The target is a flavin reductase from Micromonosporaceae.

Target sequence: MTAHVPVRPSWACAACAEDWPCDVRRAELAAEPRTSVMVFLAGHFGEAVGDLPAVPVGELYRRFLGGSSTAPARDNAKPWRRR

Starting nanobody, numbered sequentially like the target: QVQLVESGGGLVQAGGSLRLSCAASGRTDGLRTMGWFRQAQGKEREFVATIRLIKGRTYYTNSVKGRFTISRDDATNTVYLQMNSLKPEDTAIYYCAASYFARSSYYGREDYFYYWGQGTQVTVSS

In silico complex, binder last:
Amino acid sequence: MTAHVPVRPSWACAACAEDWPCDVRRAELAAEPRTSVMVFLAGHFGEAVGDLPAVPVGELYRRFLGGSSTAPARDNAKPWRRR
Amino acid sequence: QVQLVESGGGLVQAGGSLRLSCAASGRTDGLRTMGWFRQAQGKEREFVATIRLIKGRTYYTNSVKGRFTISRDDATNTVYLQMNSLKPEDTAIYYCAASYFARSSYYGREDYFYYWGQGTQVTVSS
Repeated sequence: MTAHVPVRPSWACAACAEDWPCDVRRAELAAEPRTSVMVFLAGHFGEAVGDLPAVPVGELYRRFLGGSSTAPARDNAKPWRRR
Repeated sequence: QVQLVESGGGLVQAGGSLRLSCAASGRTDGLRTMGWFRQAQGKEREFVATIRLIKGRTYYTNSVKGRFTISRDDATNTVYLQMNSLKPEDTAIYYCAASYFARSSYYGREDYFYYWGQGTQVTVSS
């Protein structure tokens, strides 16, 4: 299924209602070239800034383009790692 | 952006109860998740409980299931942790945490929470 797209202006996922990009969409994007994913998400970040004024812009940057955006290794179903 | 203040910690006998409170202030309108983490002396900080602020879905680490309850008061932007049947192993500094983003796969993952309180000490004597 490729119906995991954002609903504007809430930016909920159309398929699962989680905050977009949802977990399914992030998994789909992980299979794409990193540069293409970054450009795609940067465009959406710009739209989200306009739609979500209650969220600080730095948080939206982190949501779309931040800390975990560059294909980091993930521990699915494991205890959280200490930072 | 957002400030978090914990209260309700203290000294309690094993088998007793405490209720922790976390009041959020500042830019609270967009918050999506709040929760509790704890750190015992000499140990890593660990997930305790989180709650999704829109739908109210809750998550708990296994060692507290059935004993701890996370809840929220929508009107006051306050999240509570009711801790019953306390054990000496529950002794720790308890931290409130918050995030503007909800991601269901990793509901207790520390690096998804960017705003933290100062912590409140809970001590359970045997």

All structures and shifts in binding described here were computed, and none was measured.

The first variant changed the binder's R to Y at position 27, in CDR1, where the arginine lay against target P56. It was predicted to bind worse than the starting design. The model could not place it reliably, so there were no new contacts to explain the loss.

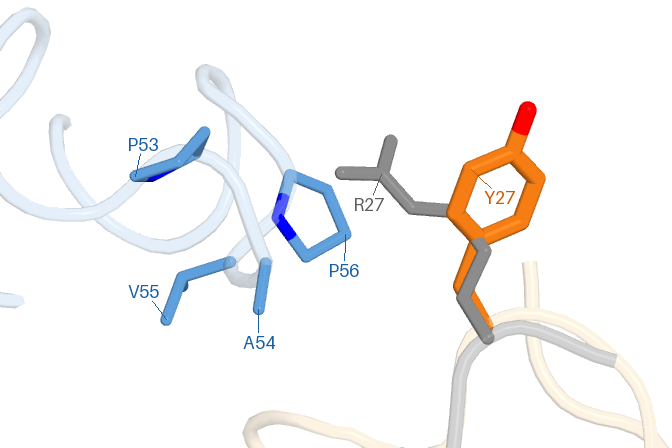
R to Y at position 27, overlaid on the earlier pose near target P53 to P56, with the old side chain gray, the new one orange and target residues blue. Dashes in these pictures mark polar contacts in a single prediction; the text follows the consensus of the predictions, so the two can differ.

Next came I to Q at position 54 in CDR2, with D to M at position 111 and Y to N at position 114 in CDR3. Only Y114 had a steady partner, target R62. This variant was a poorer predicted binder and had no dependable pose. Losing the ring beside R62 may have mattered, but the changes could not be separated.

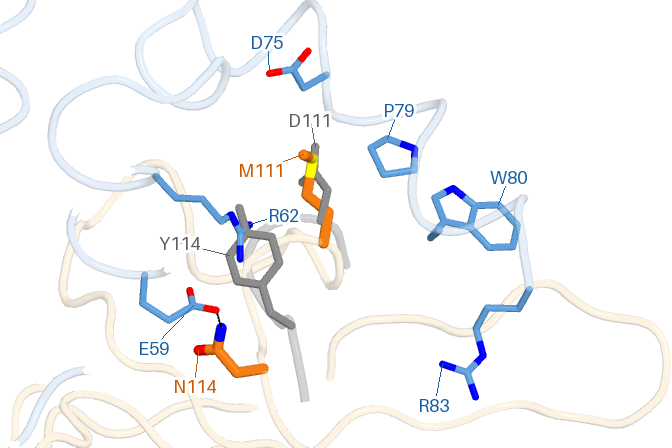
Y to N at position 114 and D to M at position 111, with target E59, R62 and W80.

Another variant combined R to K at position 27, Y to W at position 107 and Y to W at position 114. The old R27 and Y114 touched target P56 and R62 respectively, while Y107, in CDR3, had no regular contact. By the model, it was less likely to bind. Its placement was uncertain, even though each change preserved charge or aromatic character.

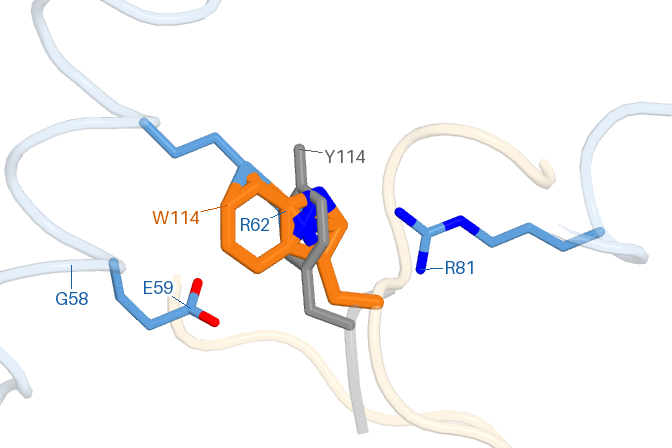
Y to W at position 114, with target E59, R62 and R81.

D to M at position 111 was then tried alone, replacing an aspartate with no lasting target contact. The variant was predicted to bind worse and found no clear pose. The aspartate may have contributed indirectly, through loop shape or overall charge.

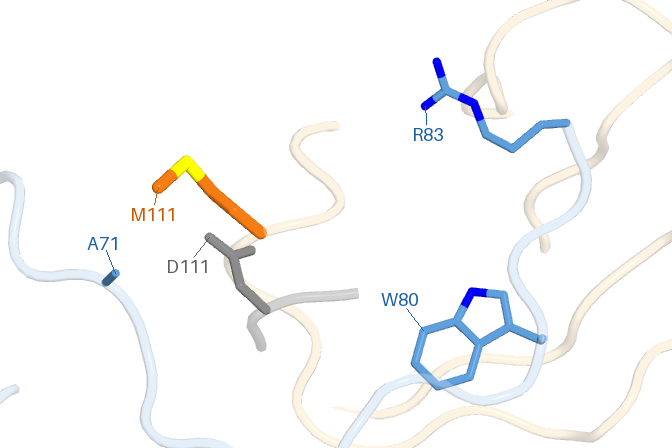
D to M at position 111, with target A71, W80 and R83.

Y to I at position 115, at the end of CDR3, replaced a tyrosine that rested on target E59 and hydrogen-bonded to it. The result was a poorer predicted binder, and the starting design remained the current lead. No reliable pose emerged, but isoleucine has no hydroxyl to offer a carboxylate, which could explain the loss.

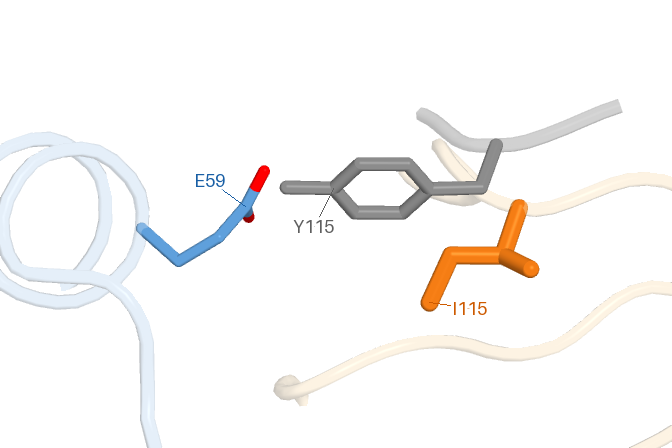
Y to I at position 115, with target E59.

F to Y at position 101 altered a CDR3 ring that sat against target D19, R26 and R63. This variant was predicted to bind far better and became the current lead. In a shifted pose, the ring still met D19 and R63, while the tyrosine hydrogen-bonded to target R26 and the backbone of P21. The added hydroxyl probably satisfied polar groups that phenylalanine could not, without giving up the ring's packing.

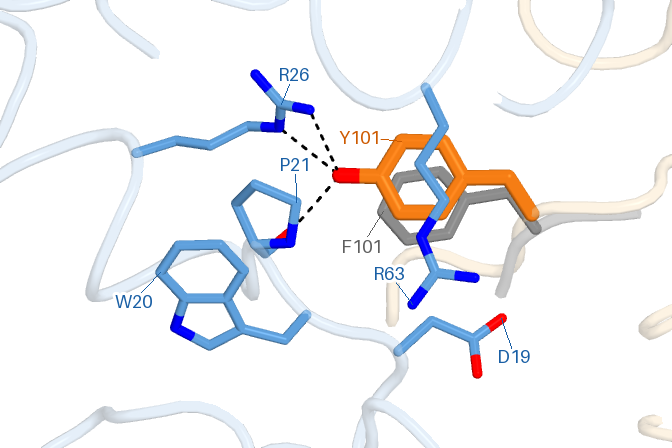
F to Y at position 101, with target D19, P21, R26 and R63.

Next door, Y to D at position 100 replaced a ring lying across target V55, P56 and E59. The model made this variant far less likely to bind than the current lead and gave it no trustworthy pose. Aspartate would cover little of the nonpolar valine and proline, and would probably be repelled by E59.

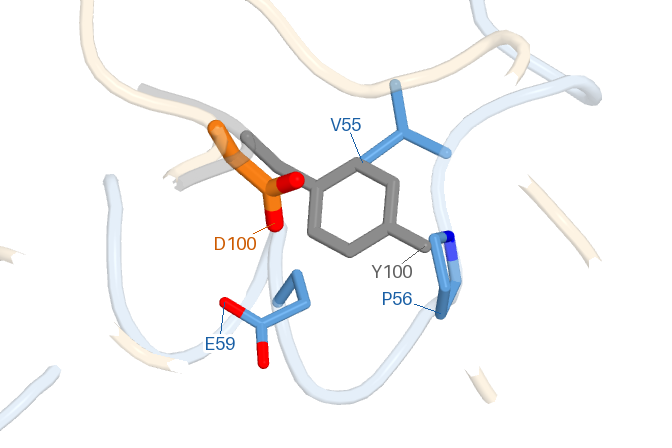
Y to D at position 100, overlaid on the earlier pose by target V55, P56 and E59.

Y to S at position 101 exchanged the tyrosine that contacted target D19, P21, R26 and R63. Binding was predicted to be much worse, and the binder could not be placed with confidence. Serine has a hydroxyl too, but presumably lacked both the reach and the packing surface of tyrosine.

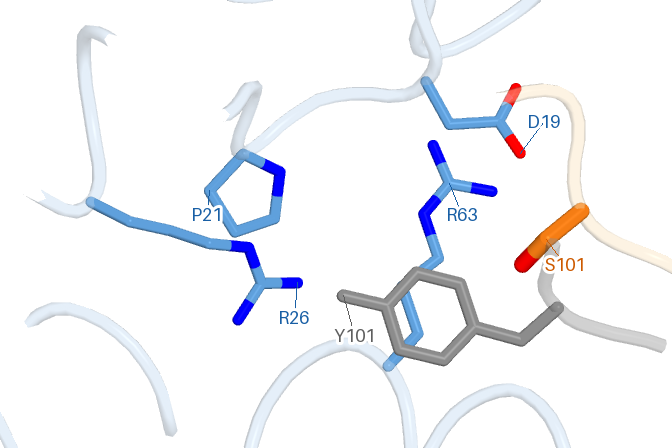
Y to S at position 101, with target D19, P21, R26 and R63.

In CDR2, R to F at position 52 replaced an arginine that formed a salt bridge with target E18. This was a far poorer predicted binder. The phenylalanine found no steady partner, and the pose moved. Binder R32 left target D19, and Q1 and R27 left P56, while R27 reached A54, K55 reached A17 and Y101 bonded to E59. In this setting, those gains apparently did not make up for the lost salt bridge and packing.

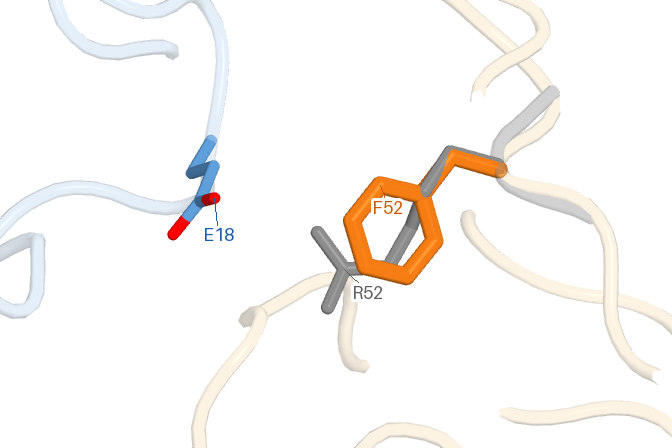
R to F at position 52, with the old binder overlaid on the new pose by target E18.

Y to T at position 101 again replaced the tyrosine bonded to target P21 and R26. The variant was predicted to bind worse. The pose shifted, and threonine touched only target R63, with neither the hydrogen bonds nor the D19 contact. As with serine, a hydroxyl on a short side chain seemed a poor substitute.

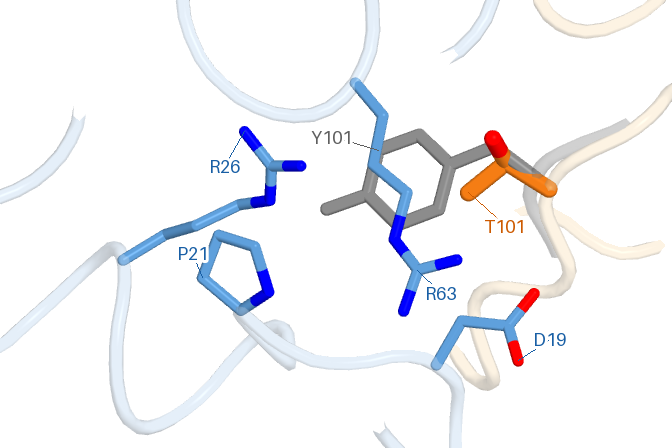
Y to T at position 101, with target D19, P21, R26 and R63.

The following variant carried D to G at position 29 in CDR1, Y to F at position 100 and Y to R at position 107. D29 had grazed target A54, Y100 had covered V55, P56 and E59, and Y107 had no steady partner. It was predicted to bind about as well as the current lead, which was kept. F100 covered the same residues, suggesting that the ring mattered more than the hydroxyl here, while G29 still grazed A54 and R107 stayed unengaged. In the shifted pose, binder Y101 and A102 gained hydrogen bonds to target E59 and D19 respectively, but Q1, R27 and R32 lost packing.

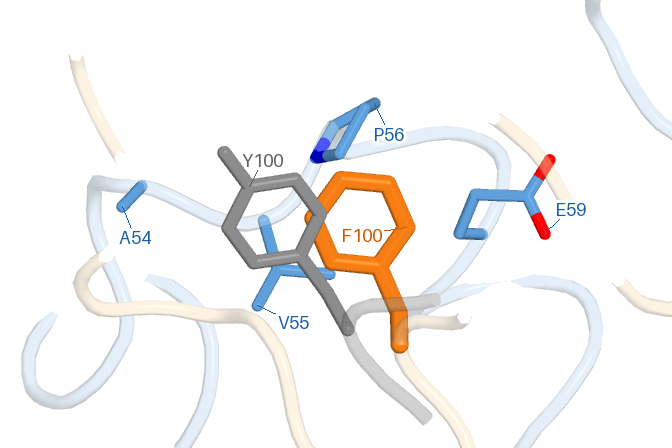
Y to F at position 100, with the old binder overlaid on the new pose by target V55, P56 and E59.

G to D at position 30 altered a CDR1 glycine that brushed target A54 and V55. By the model, this variant was much less likely to bind. It had no reliable pose. A charged side chain may have fitted badly beside these nonpolar residues, or the loop may have needed glycine's flexibility.

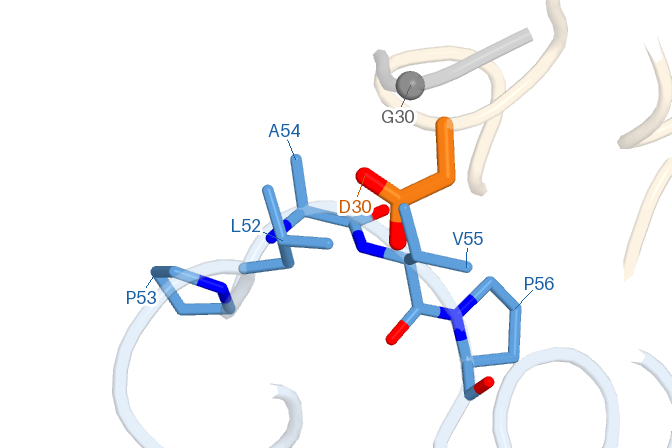
G to D at position 30, overlaid on the earlier pose by target A54 and V55.

R to V at position 27, A to R at position 102 and Y to E at position 114 were made together. R27 had touched target P56 and bonded to the backbone of P53, the backbone of A102 in CDR3 had bonded to D19, and Y114 had lain against R62. The variant was predicted to bind far worse, with no convincing placement. Crowding near target D19 was one possible cause, but no single change could be blamed.

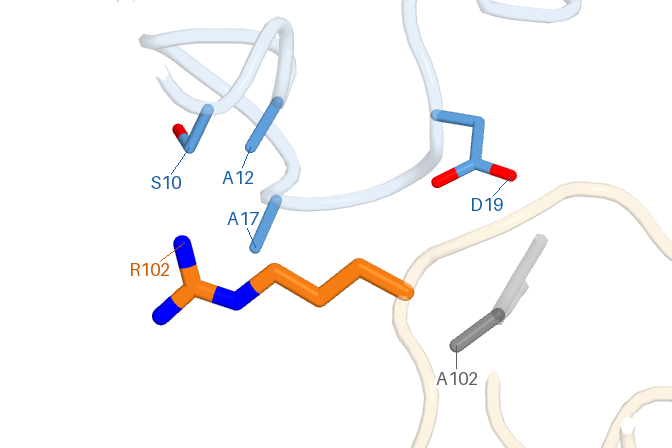
A to R at position 102, with target S10, A12, A17 and D19.

R to F at position 52 returned, now with G to L at position 108 and R to K at position 109, both in CDR3. R52 had paired with target E18, R109 had rested on W80, and G108 had no regular contact. This combination was a better predicted binder and became the current lead, retaining Y101. The pose shifted and F52 settled against target A17. Binder K55 hydrogen-bonded to the backbone of target C13 and C16, and R32 to that of S10, while Q1 and R27 lost their contacts around P56. Neither L108 nor K109 touched the target steadily. Since F52 alone had been a far poorer predicted binder, one or both CDR3 changes may have acted indirectly, allowing a pose that suited it.

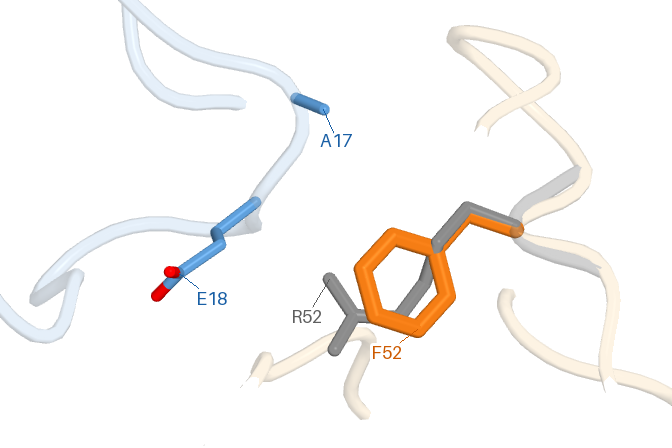
R to F at position 52, with the old binder overlaid on the new pose by target A17 and E18.

Within CDR3, the next variant made Y to W at position 101, E to T at position 110 and F to L at position 113. Y101 had held its contacts with target D19, P21, R26 and R63, E110 had skimmed W80, and F113 had no steady partner. It was far less likely to bind, by the model. W101 lay against D19, R26 and R63 without the tyrosine's hydrogen bonds, while T110 met W80 and L113 met R62 and A71. The pose moved, restoring contacts with target P56 but breaking those of binder F52 and K55. The added packing apparently did not offset these losses, though the tryptophan's share was unknown.

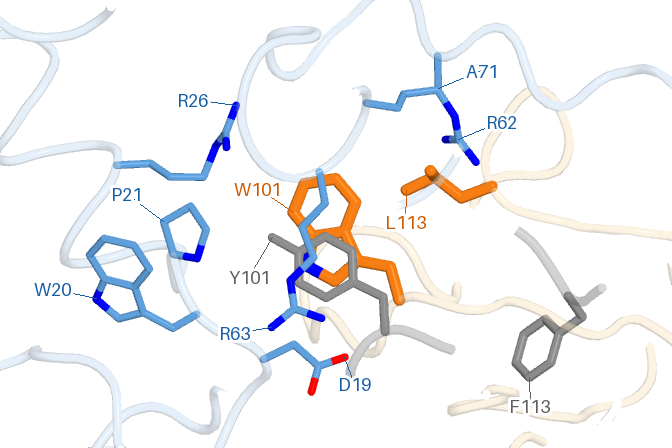
Y to W at position 101 and F to L at position 113, with target D19, R26, R62, R63 and A71.

Y to L at position 100 replaced the ring over target V55, P56 and E59 with a branched nonpolar side chain. The variant was predicted to bind much worse, and its pose was unresolved. Set beside the aspartate and phenylalanine variants, this suggested that the site needed a broad, flat ring more than hydrophobicity alone.

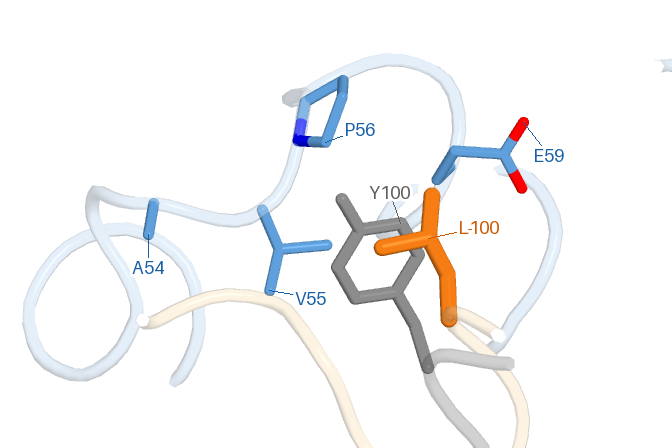
Y to L at position 100, with target V55, P56 and E59.

K to R at position 55, in CDR2, was combined with Y to H at position 112 and Y to F at position 114, in CDR3. K55 had touched target A17 and bonded to the backbone of C13 and C16, Y112 had grazed T70 and P72, and Y114 had rested on E59 in the current lead. The result was a poorer predicted binder. R55 kept only the A17 contact, H112 had no steady partner, and F114 lay on target R62. As the pose shifted back toward P56, binder F52 and R57 left A17, and R32 lost its bond to S10. Arginine may have fitted the backbone site less well than lysine, but that change was not tested alone.

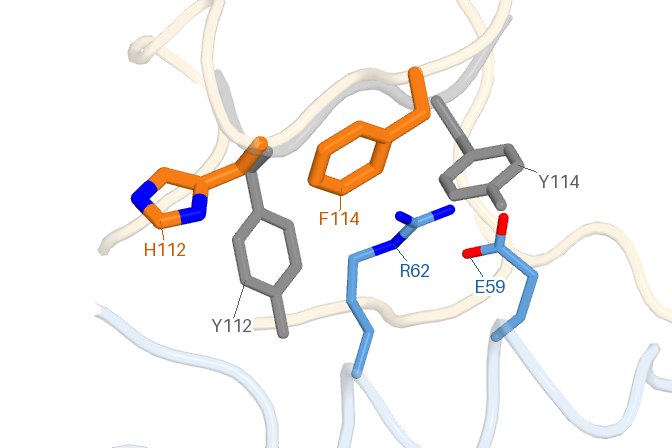
Y to F at position 114 and Y to H at position 112, with the old binder overlaid on the new pose by target E59 and R62.

Y to W at position 114, on its own, enlarged the ring resting on target E59. The model rated this variant far less likely to bind and could not settle its placement. The bulkier ring may not have fitted, though no contacts were available to confirm that.

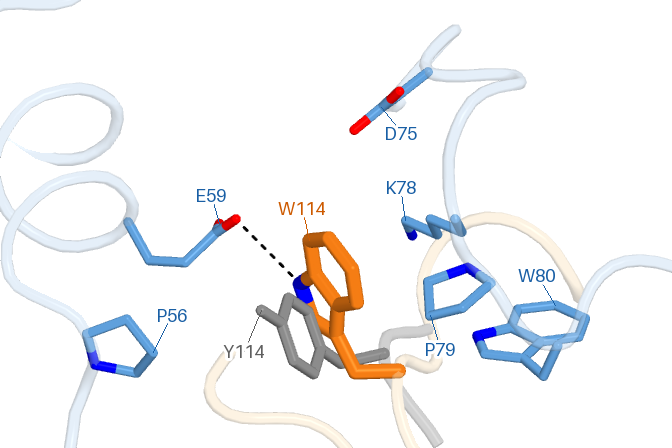
Y to W at position 114, with target P56, E59 and W80.

The best design overall carried F to Y at position 101, R to F at position 52, G to L at position 108 and R to K at position 109. It was predicted to bind far better than the start, with a moderately confident interface.

Final sequence: QVQLVESGGGLVQAGGSLRLSCAASGRTDGLRTMGWFRQAQGKEREFVATIFLIKGRTYYTNSVKGRFTISRDDATNTVYLQMNSLKPEDTAIYYCAASYYARSSYYLKEDYFYYWGQGTQVTVSS

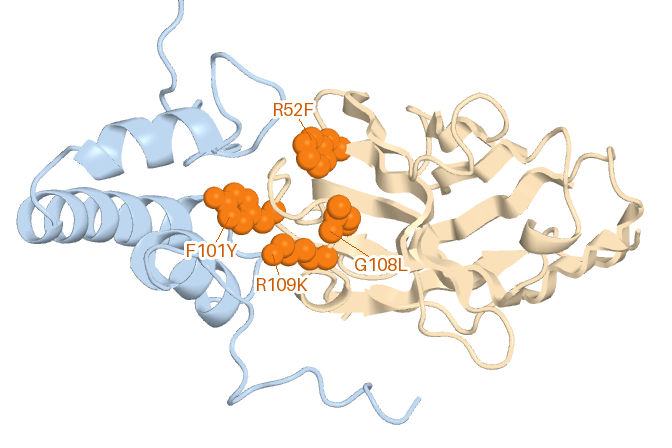
The final complex, with the target pale blue, the binder pale orange and the side chains that differ from the start as orange spheres.

The predictions favored an interface centered on binder positions 100 to 105. Position 101 did best as tyrosine, with a ring against target D19 and R63 and a hydroxyl reaching P21 and R26. Position 100 wanted an aromatic ring over target V55, P56 and E59. The target's acidic residues had polar partners: binder R32 and the A102 backbone at D19, R103 and S105 at D23, and S104 at E18, although these were not tested individually. In CDR2, the favored pose placed K55 at the backbone of target C13 and C16, with F52 against A17, but phenylalanine was favored only alongside L108 and K109.

The predictions argued against short side chains at binder position 101, aspartate or leucine at 100, aspartate at 30 and tryptophan at 114. They also favored keeping R27, D111 and Y115, though each was changed alone only once, in the starting design.